# Substitutions in a minibinder against a Chlamydiia phage protein

The binder covered a surface made mostly of β-strands on a phage protein from Chlamydiia, with aromatic side chains on one part and charged ones on another.

Target sequence: MENKFTWGDPVVIAKNAPLNFHPGEFASVCGFYKISSEEGAKEFQCKLGDWVYTVEFSDRSDIQIAELYLEKYDAK

Starting binder, 89 residues: GVVIKSIDMYDTGGAMIVAVRLDNGDEIKVYARHRPGNRLEIHLYSKRLNEARLAIAPLKSFEEEKVLEIVEEELEEFVKELEEIEALQ

Folding the sequences together gives this model.
Amino acid sequence: MENKFTWGDPVVIAKNAPLNFHPGEFASVCGFYKISSEEGAKEFQCKLGDWVYTVEFSDRSDIQIAELYLEKYDAK
Amino acid sequence: GVVIKSIDMYDTGGAMIVAVRLDNGDEIKVYARHRPGNRLEIHLYSKRLNEARLAIAPLKSFEEEKVLEIVEEELEEFVKELEEIEALQ
């Protein structure tokens, strides 16, 4: 399955994301990889083959989060 | 050849972003983050092929020269992989 986001994309963490993934916060994509283990799927609350993204916040901290918890930030 | 276009290093959290240009015109982005357990987590991204990889290497202290050495090694391996991918197109 093709990744929805790529390097440099502005994103926002979905409001329904688990609290440890910082719901509602804005970030920038700075990496991504596909989940290939059951342990990874459990860690990120996603499924094998799903994409996980490293996203950086304005304070330069980052998290890894599954694609299903990300929304594209569309500043119109 | 590999030409480093820019290096941006952050004190907070121990991160380095490296922009690279290859002879074939590709742009490679590298995001290296120092993690607990003396590890460097390195994301590499090829804009031309839209290929991304994650590499992990041991790193005790987050020093620019040491991080760049590791990044350059991982970049070399990534470029080899990209060449293999392109040959299979």

Target W7, F32 and Y33 formed the aromatic part, and E56, R60 and D62 the charged part, with G31 and T54 in between. All structures and binding outcomes here came from computational prediction, and none was measured. Each trial modified the incumbent, the best design so far, and was compared with it.

## Trial 1: Y31K

Binder Y31, on strand 3, lay against target W7 and C30 and hydrogen-bonded to D62. With lysine there, predicted affinity fell sharply. The variant had no reliable placement, perhaps because a flexible chain could not replace the ring's broad surface.

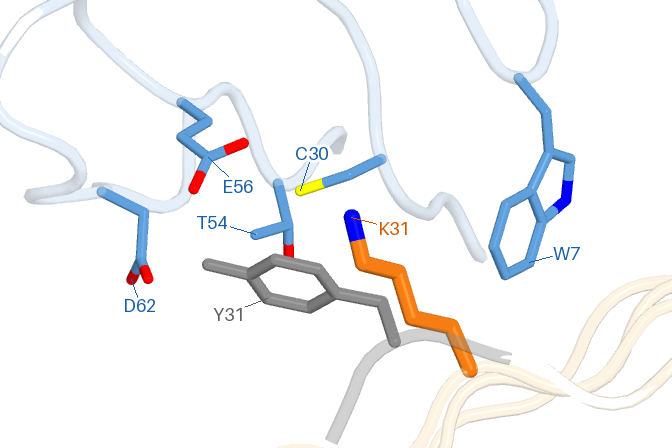
Y31K near target W7, C30 and D62, with the old side chain gray, the new one orange and target residues blue. In every panel, a dashed line is a polar contact in that particular model; some don't hold up in repeat predictions, and the text doesn't count them.

## Trial 2: Y10F + K29R + A52D

Binder Y10 hydrogen-bonded to target R60, K29 rested on target W7, and A52 on target F32. The variant came out far behind in the prediction, and its position was uncertain. Losing the hydroxyl or putting a carboxylate against F32 could have been responsible.

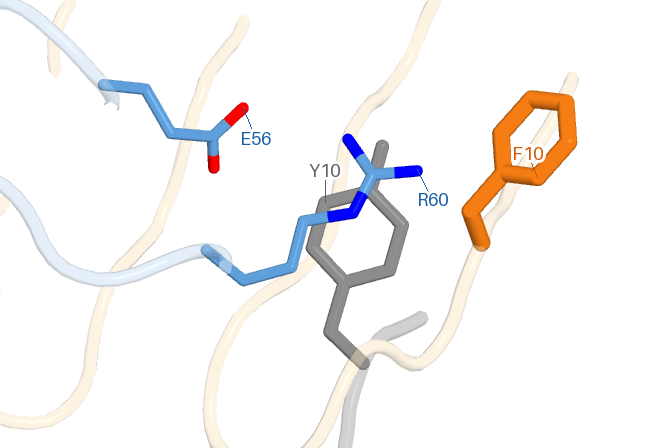
Y10F near target E56 and R60, with the variant laid onto the earlier design's pose.

## Trial 3: H43Q

Binder H43, on strand 4, touched target G31, F32 and Y33 and hydrogen-bonded to T54. Glutamine underperformed badly in silico. No dependable binding mode emerged; its longer, flexible chain may have fitted this spot poorly.

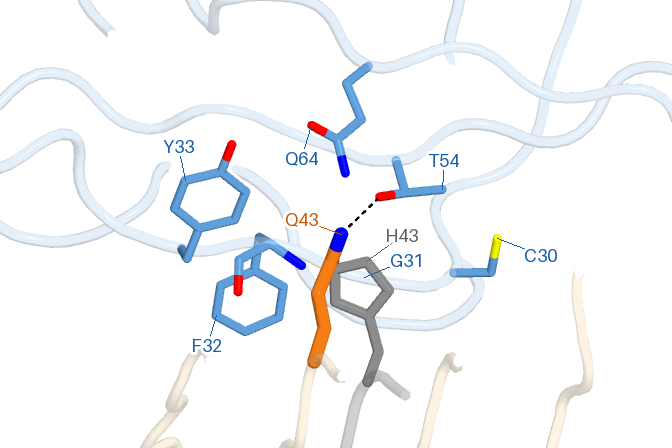
H43Q near target G31, F32, Y33 and T54.

## Trial 4: K29P + A52S + E76N

Binder K29 and A52 met target W7 and F32 respectively, while E76, on the helix, had no lasting contact. Predicted affinity was essentially unchanged, and the incumbent stayed. P29 still touched W7, and S52 added a hydrogen bond to the F32 backbone, without net benefit.

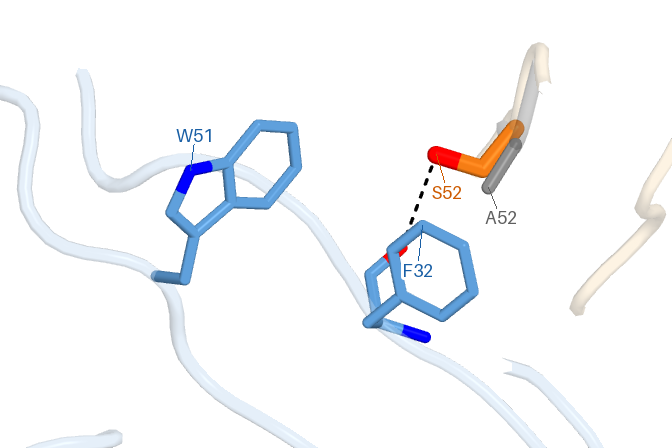
A52S near target F32 and W51.

## Trial 5: H43L

Leucine replaced the histidine that spanned target G31, F32, Y33 and T54. The modelled interaction got much weaker, with no trustworthy pose. Leucine cannot hydrogen-bond to T54, although the glutamine result suggested that shape mattered too.

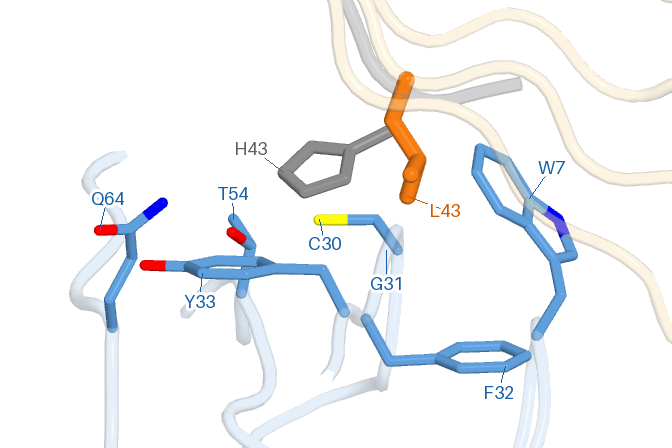
H43L near target G31, F32, Y33 and T54, with the variant laid onto the earlier design's pose.

## Trial 6: V30I + E41D

Binder V30 grazed target W7, and E41 hydrogen-bonded to target Q64. The pair outperformed the incumbent in silico and was carried forward. I30 still only grazed W7, and the shorter D41 gave up the hydrogen bond. Elsewhere, binder Y10 gained a hydrogen bond to target E56 and binder T12 reached R60. A small shift of the binder may have helped, but the local contacts did not explain the gain.

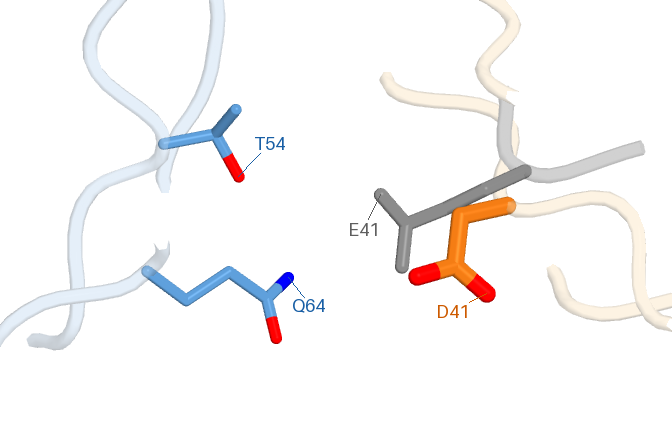
E41D near target T54 and Q64.

## Trial 7: H43N

Binder H43 still covered target G31, F32 and Y33, hydrogen-bonding to T54 and the F32 backbone. With asparagine, predicted affinity rose, and this variant became the incumbent. N43 kept just the G31 contact and the T54 bond, while binder Y31 switched its hydrogen bond from target D62 to E56. A compact polar group seemed to suit this spot, though glutamine and leucine had been tried on an earlier background.

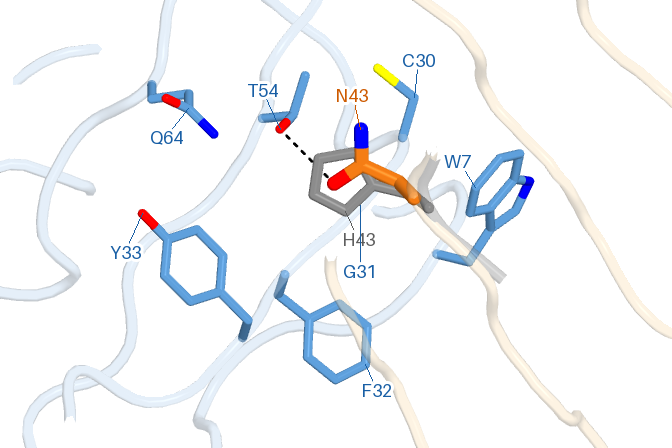
H43N near target G31, F32, Y33 and T54.

## Trial 8: Y10F + R33K + R35D

Binder Y10 hydrogen-bonded to target R60. R33 formed salt bridges with target E56 and D62 and bonded to the R60 backbone, and R35 also paired with D62. The modelled interaction weakened greatly. F10 and D35 lost steady contact, and K33 held only D62. Removing positive charge beside an acidic patch was a plausible cause, though no substitution was isolated.

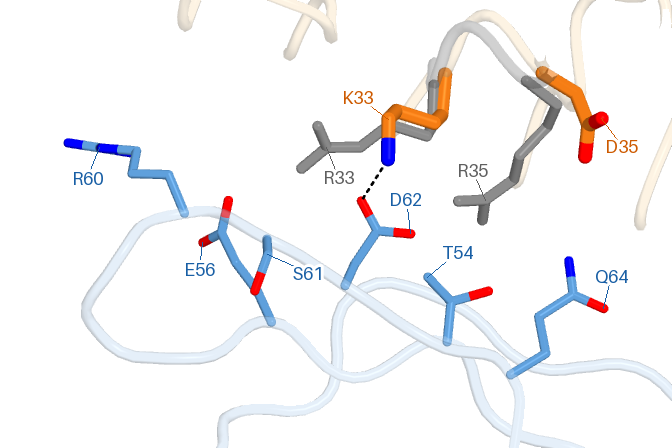
R33K + R35D near target E56, R60 and D62.

## Trial 9: M16K + K29D + A52P

Binder M16, on strand 2, had no stable contact; K29 touched target W7, and A52 target F32. This combination came out ahead in the prediction and was kept. K16 formed a salt bridge with target E56, despite nearby positive R60. D29 stayed on W7, and P52 reached target W51 as well as F32.

Binder T12 gained a hydrogen bond to the R60 backbone, Y10 lost its bond to R60, and Y31 returned from E56 to D62. The new charge pair and proline's wider nonpolar contact may both have contributed.

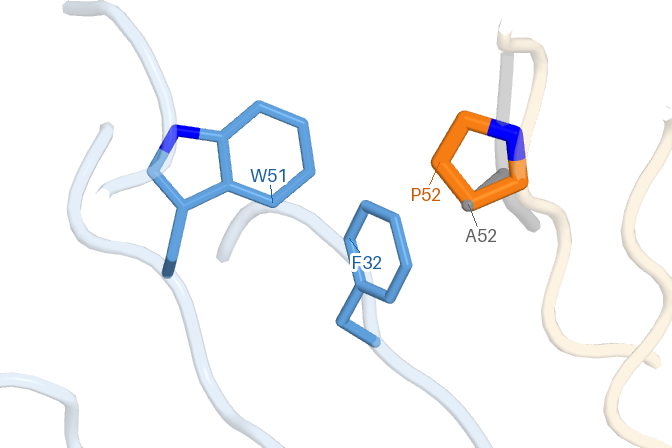
A52P near target F32 and W51.

## Trial 10: I30K + R33M

Binder I30 brushed target W7, while R33 engaged target D62 and the R60 backbone. Predicted affinity dropped steeply. K30 remained marginal, and M33 only skimmed target T54 and D62. Methionine lacks arginine's charge and hydrogen-bond donors, a likely cost, although K30 could also have disturbed the binder's fold.

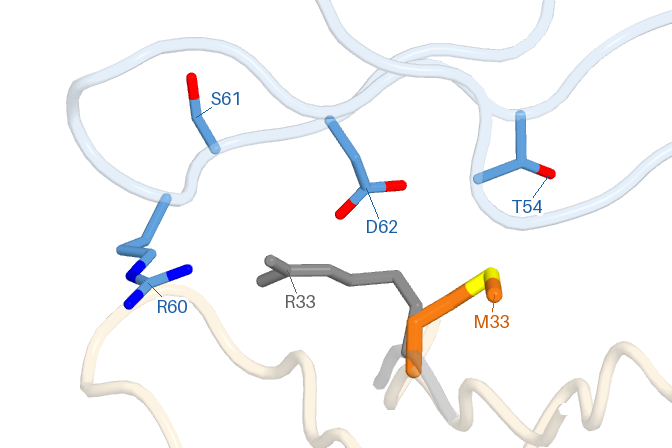
R33M near target T54, R60 and D62.

## Trial 11: K16A + D29L + Y45I

Binder K16 paired with target E56, and D29 touched target W7. Y45, on strand 4, lay against target W7 and F32 and hydrogen-bonded to T6. The variant underperformed by a wide margin in silico. L29 and I45 kept the aromatic contacts, but the K16 salt bridge, the T6 bond and binder T12's backbone bond disappeared. These polar losses probably outweighed a new bridge from binder R33 to E56.

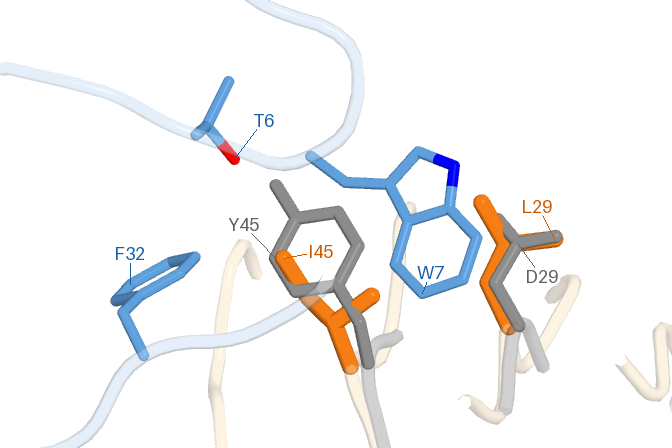
Y45I + D29L near target T6, W7 and F32.

## Trial 12: Y10K + T12Q + D29L

Binder Y10 and the loop residue T12 both touched target R60, T12 also bonding to its backbone; D29 met target W7. The variant came out behind in the prediction. K10 made no steady contact, and L29 stayed on W7. Q12 hydrogen-bonded to target E56 instead of the backbone, while binder K16 lost its bridge to E56, so the two may have competed.

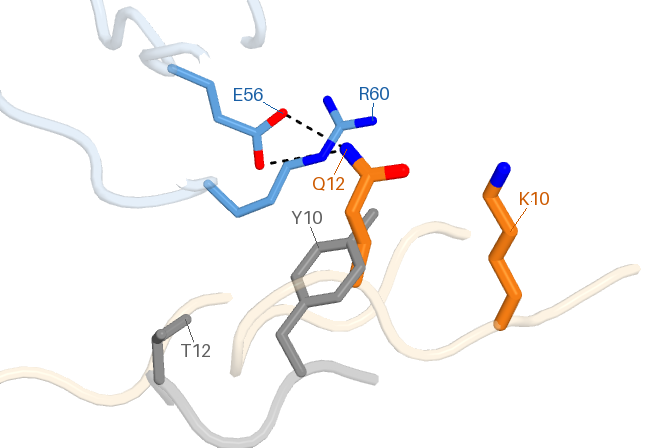
T12Q + Y10K near target E56 and R60, with the old binder laid onto the new pose.

## Trial 13: R33W + D41S

Binder R33 held target D62 and the R60 backbone, and D41 lightly touched target Q64. The modelled interaction became far weaker. W33 leaned on target T54 and Q64, S41 lost contact, and binder R35 also lost its salt bridge. The bulky ring may have disrupted the charge pairing around D62.

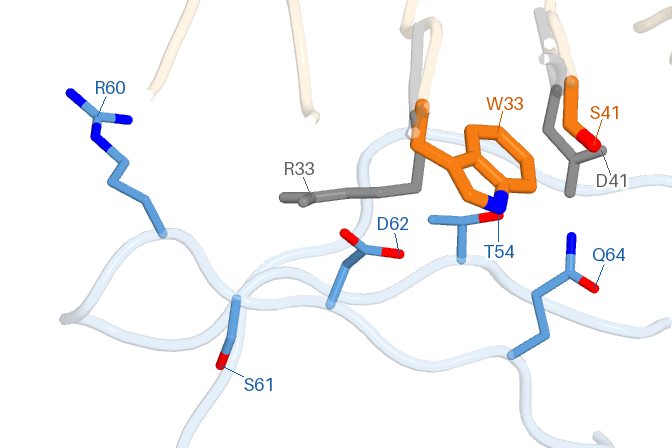
R33W + D41S near target T54, R60, D62 and Q64.

## Trial 14: K16Q + Y31R

Binder K16 bridged to target E56, and Y31 covered target W7, C30, T54 and D62, hydrogen-bonding to the last. Predicted affinity fell. Q16 only grazed target R60. R31 kept W7 and C30 and took over the E56 bridge, but lost T54 and D62 and sat near positive R60. As with lysine, a cation seemed a poor substitute for the ring, though K16Q may have shared the blame.

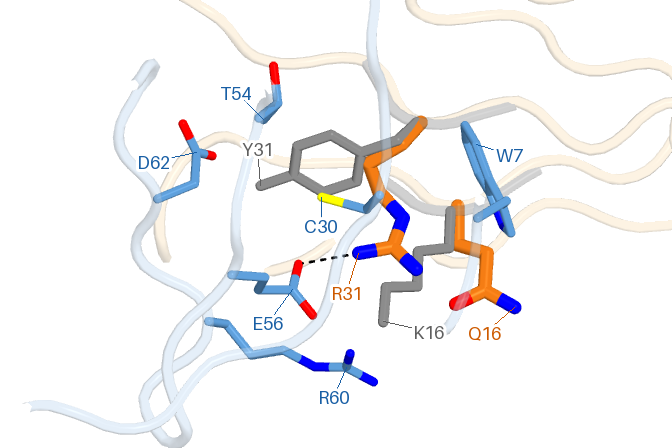
Y31R + K16Q near target W7, C30, E56, R60 and D62.

## Trial 15: D41E + N43D

Binder D41 skimmed target Q64, and N43 now rested only on target G31. The pair finished well behind in the prediction. E41 remained peripheral, and D43 kept G31 and hydrogen-bonded to target T54. Binder Y10 and T12 lost interactions with target R60, and K16 lost E56. Burying a carboxylate near an acidic surface may have been costly and shifted the binder.

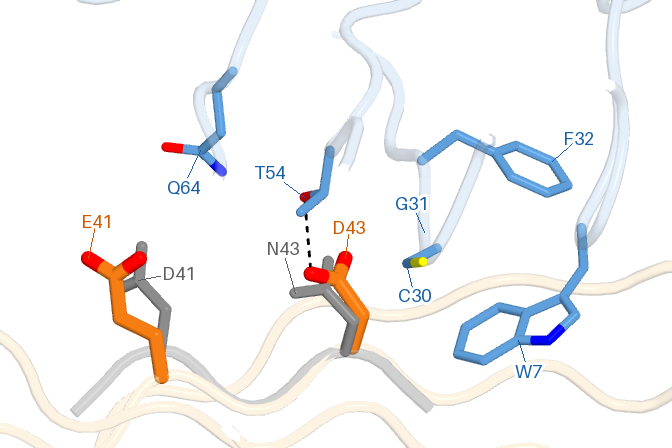
N43D + D41E near target G31, T54 and Q64.

## Trial 16: R33V + R35K + Y45W

Binder R33 and R35 both paired with target D62, and Y45 linked target T6, W7 and F32. The variant heavily underperformed in silico. K35 preserved its salt bridge, but V33 merely touched D62, and binder Y31 lost its bond there. W45 kept the aromatic contacts without the T6 bond. Nonpolar contact apparently could not replace these polar links.

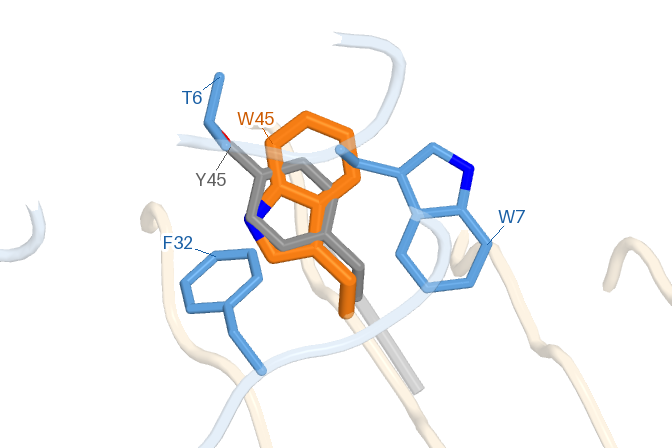
Y45W near target T6, W7 and F32.

## Trial 17: Y10N + R33I

Binder Y10 rested on target R60, while R33 bonded to the R60 backbone and paired with D62. Predicted affinity declined sharply. N10 still touched R60, and I33 touched D62 without any polar bond. Binder T12's side-on contact with R60 and Y31's bond to D62 were also lost, suggesting that R33 helped organize its neighbours.

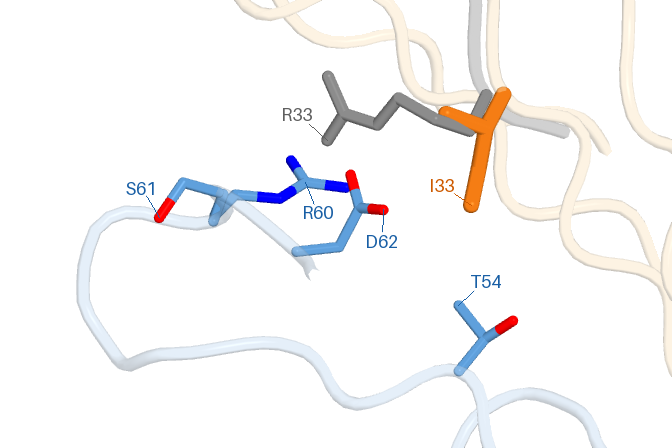
R33I near target T54, R60 and D62.

## The final design and what the target favors

The best design came from trial 9 and carried M16K + K29D + V30I + E41D + H43N + A52P. It far outperformed the starting binder in silico, with a confidently predicted interface.

Final sequence: GVVIKSIDMYDTGGAKIVAVRLDNGDEIDIYARHRPGNRLDINLYSKRLNEPRLAIAPLKSFEEEKVLEIVEEELEEFVKELEEIEALQ

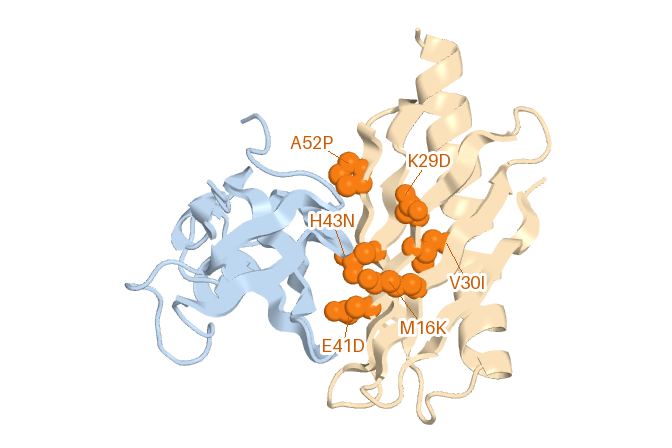
The final complex, with the target pale blue, the binder pale orange and side chains differing from the start as orange spheres.

On the charged part, the predictions favored arginine at binder position 33, engaging target D62 and the R60 backbone. Every variant replacing it scored far worse, although each carried other substitutions. Positive side chains at binder 35 and 16 complemented target D62 and E56, while binder Y10 and T12 flanked R60.

On the aromatic part, they favored tyrosines at binder 31 and 45, which combined ring contact on target W7 with hydrogen bonds to D62 and T6 respectively. Binder P52 covered target F32 and W51, and L54 met target Y33. Position 29 reached W7 with varied side chains. Opposite target G31, binder position 43 did best with small, neutral, polar asparagine.

The predictions argued against glutamine or leucine at binder 43 and lysine at 31. Less certainly, they disfavored aspartate at 35, 43 or 52, and trading polar links for hydrophobic bulk.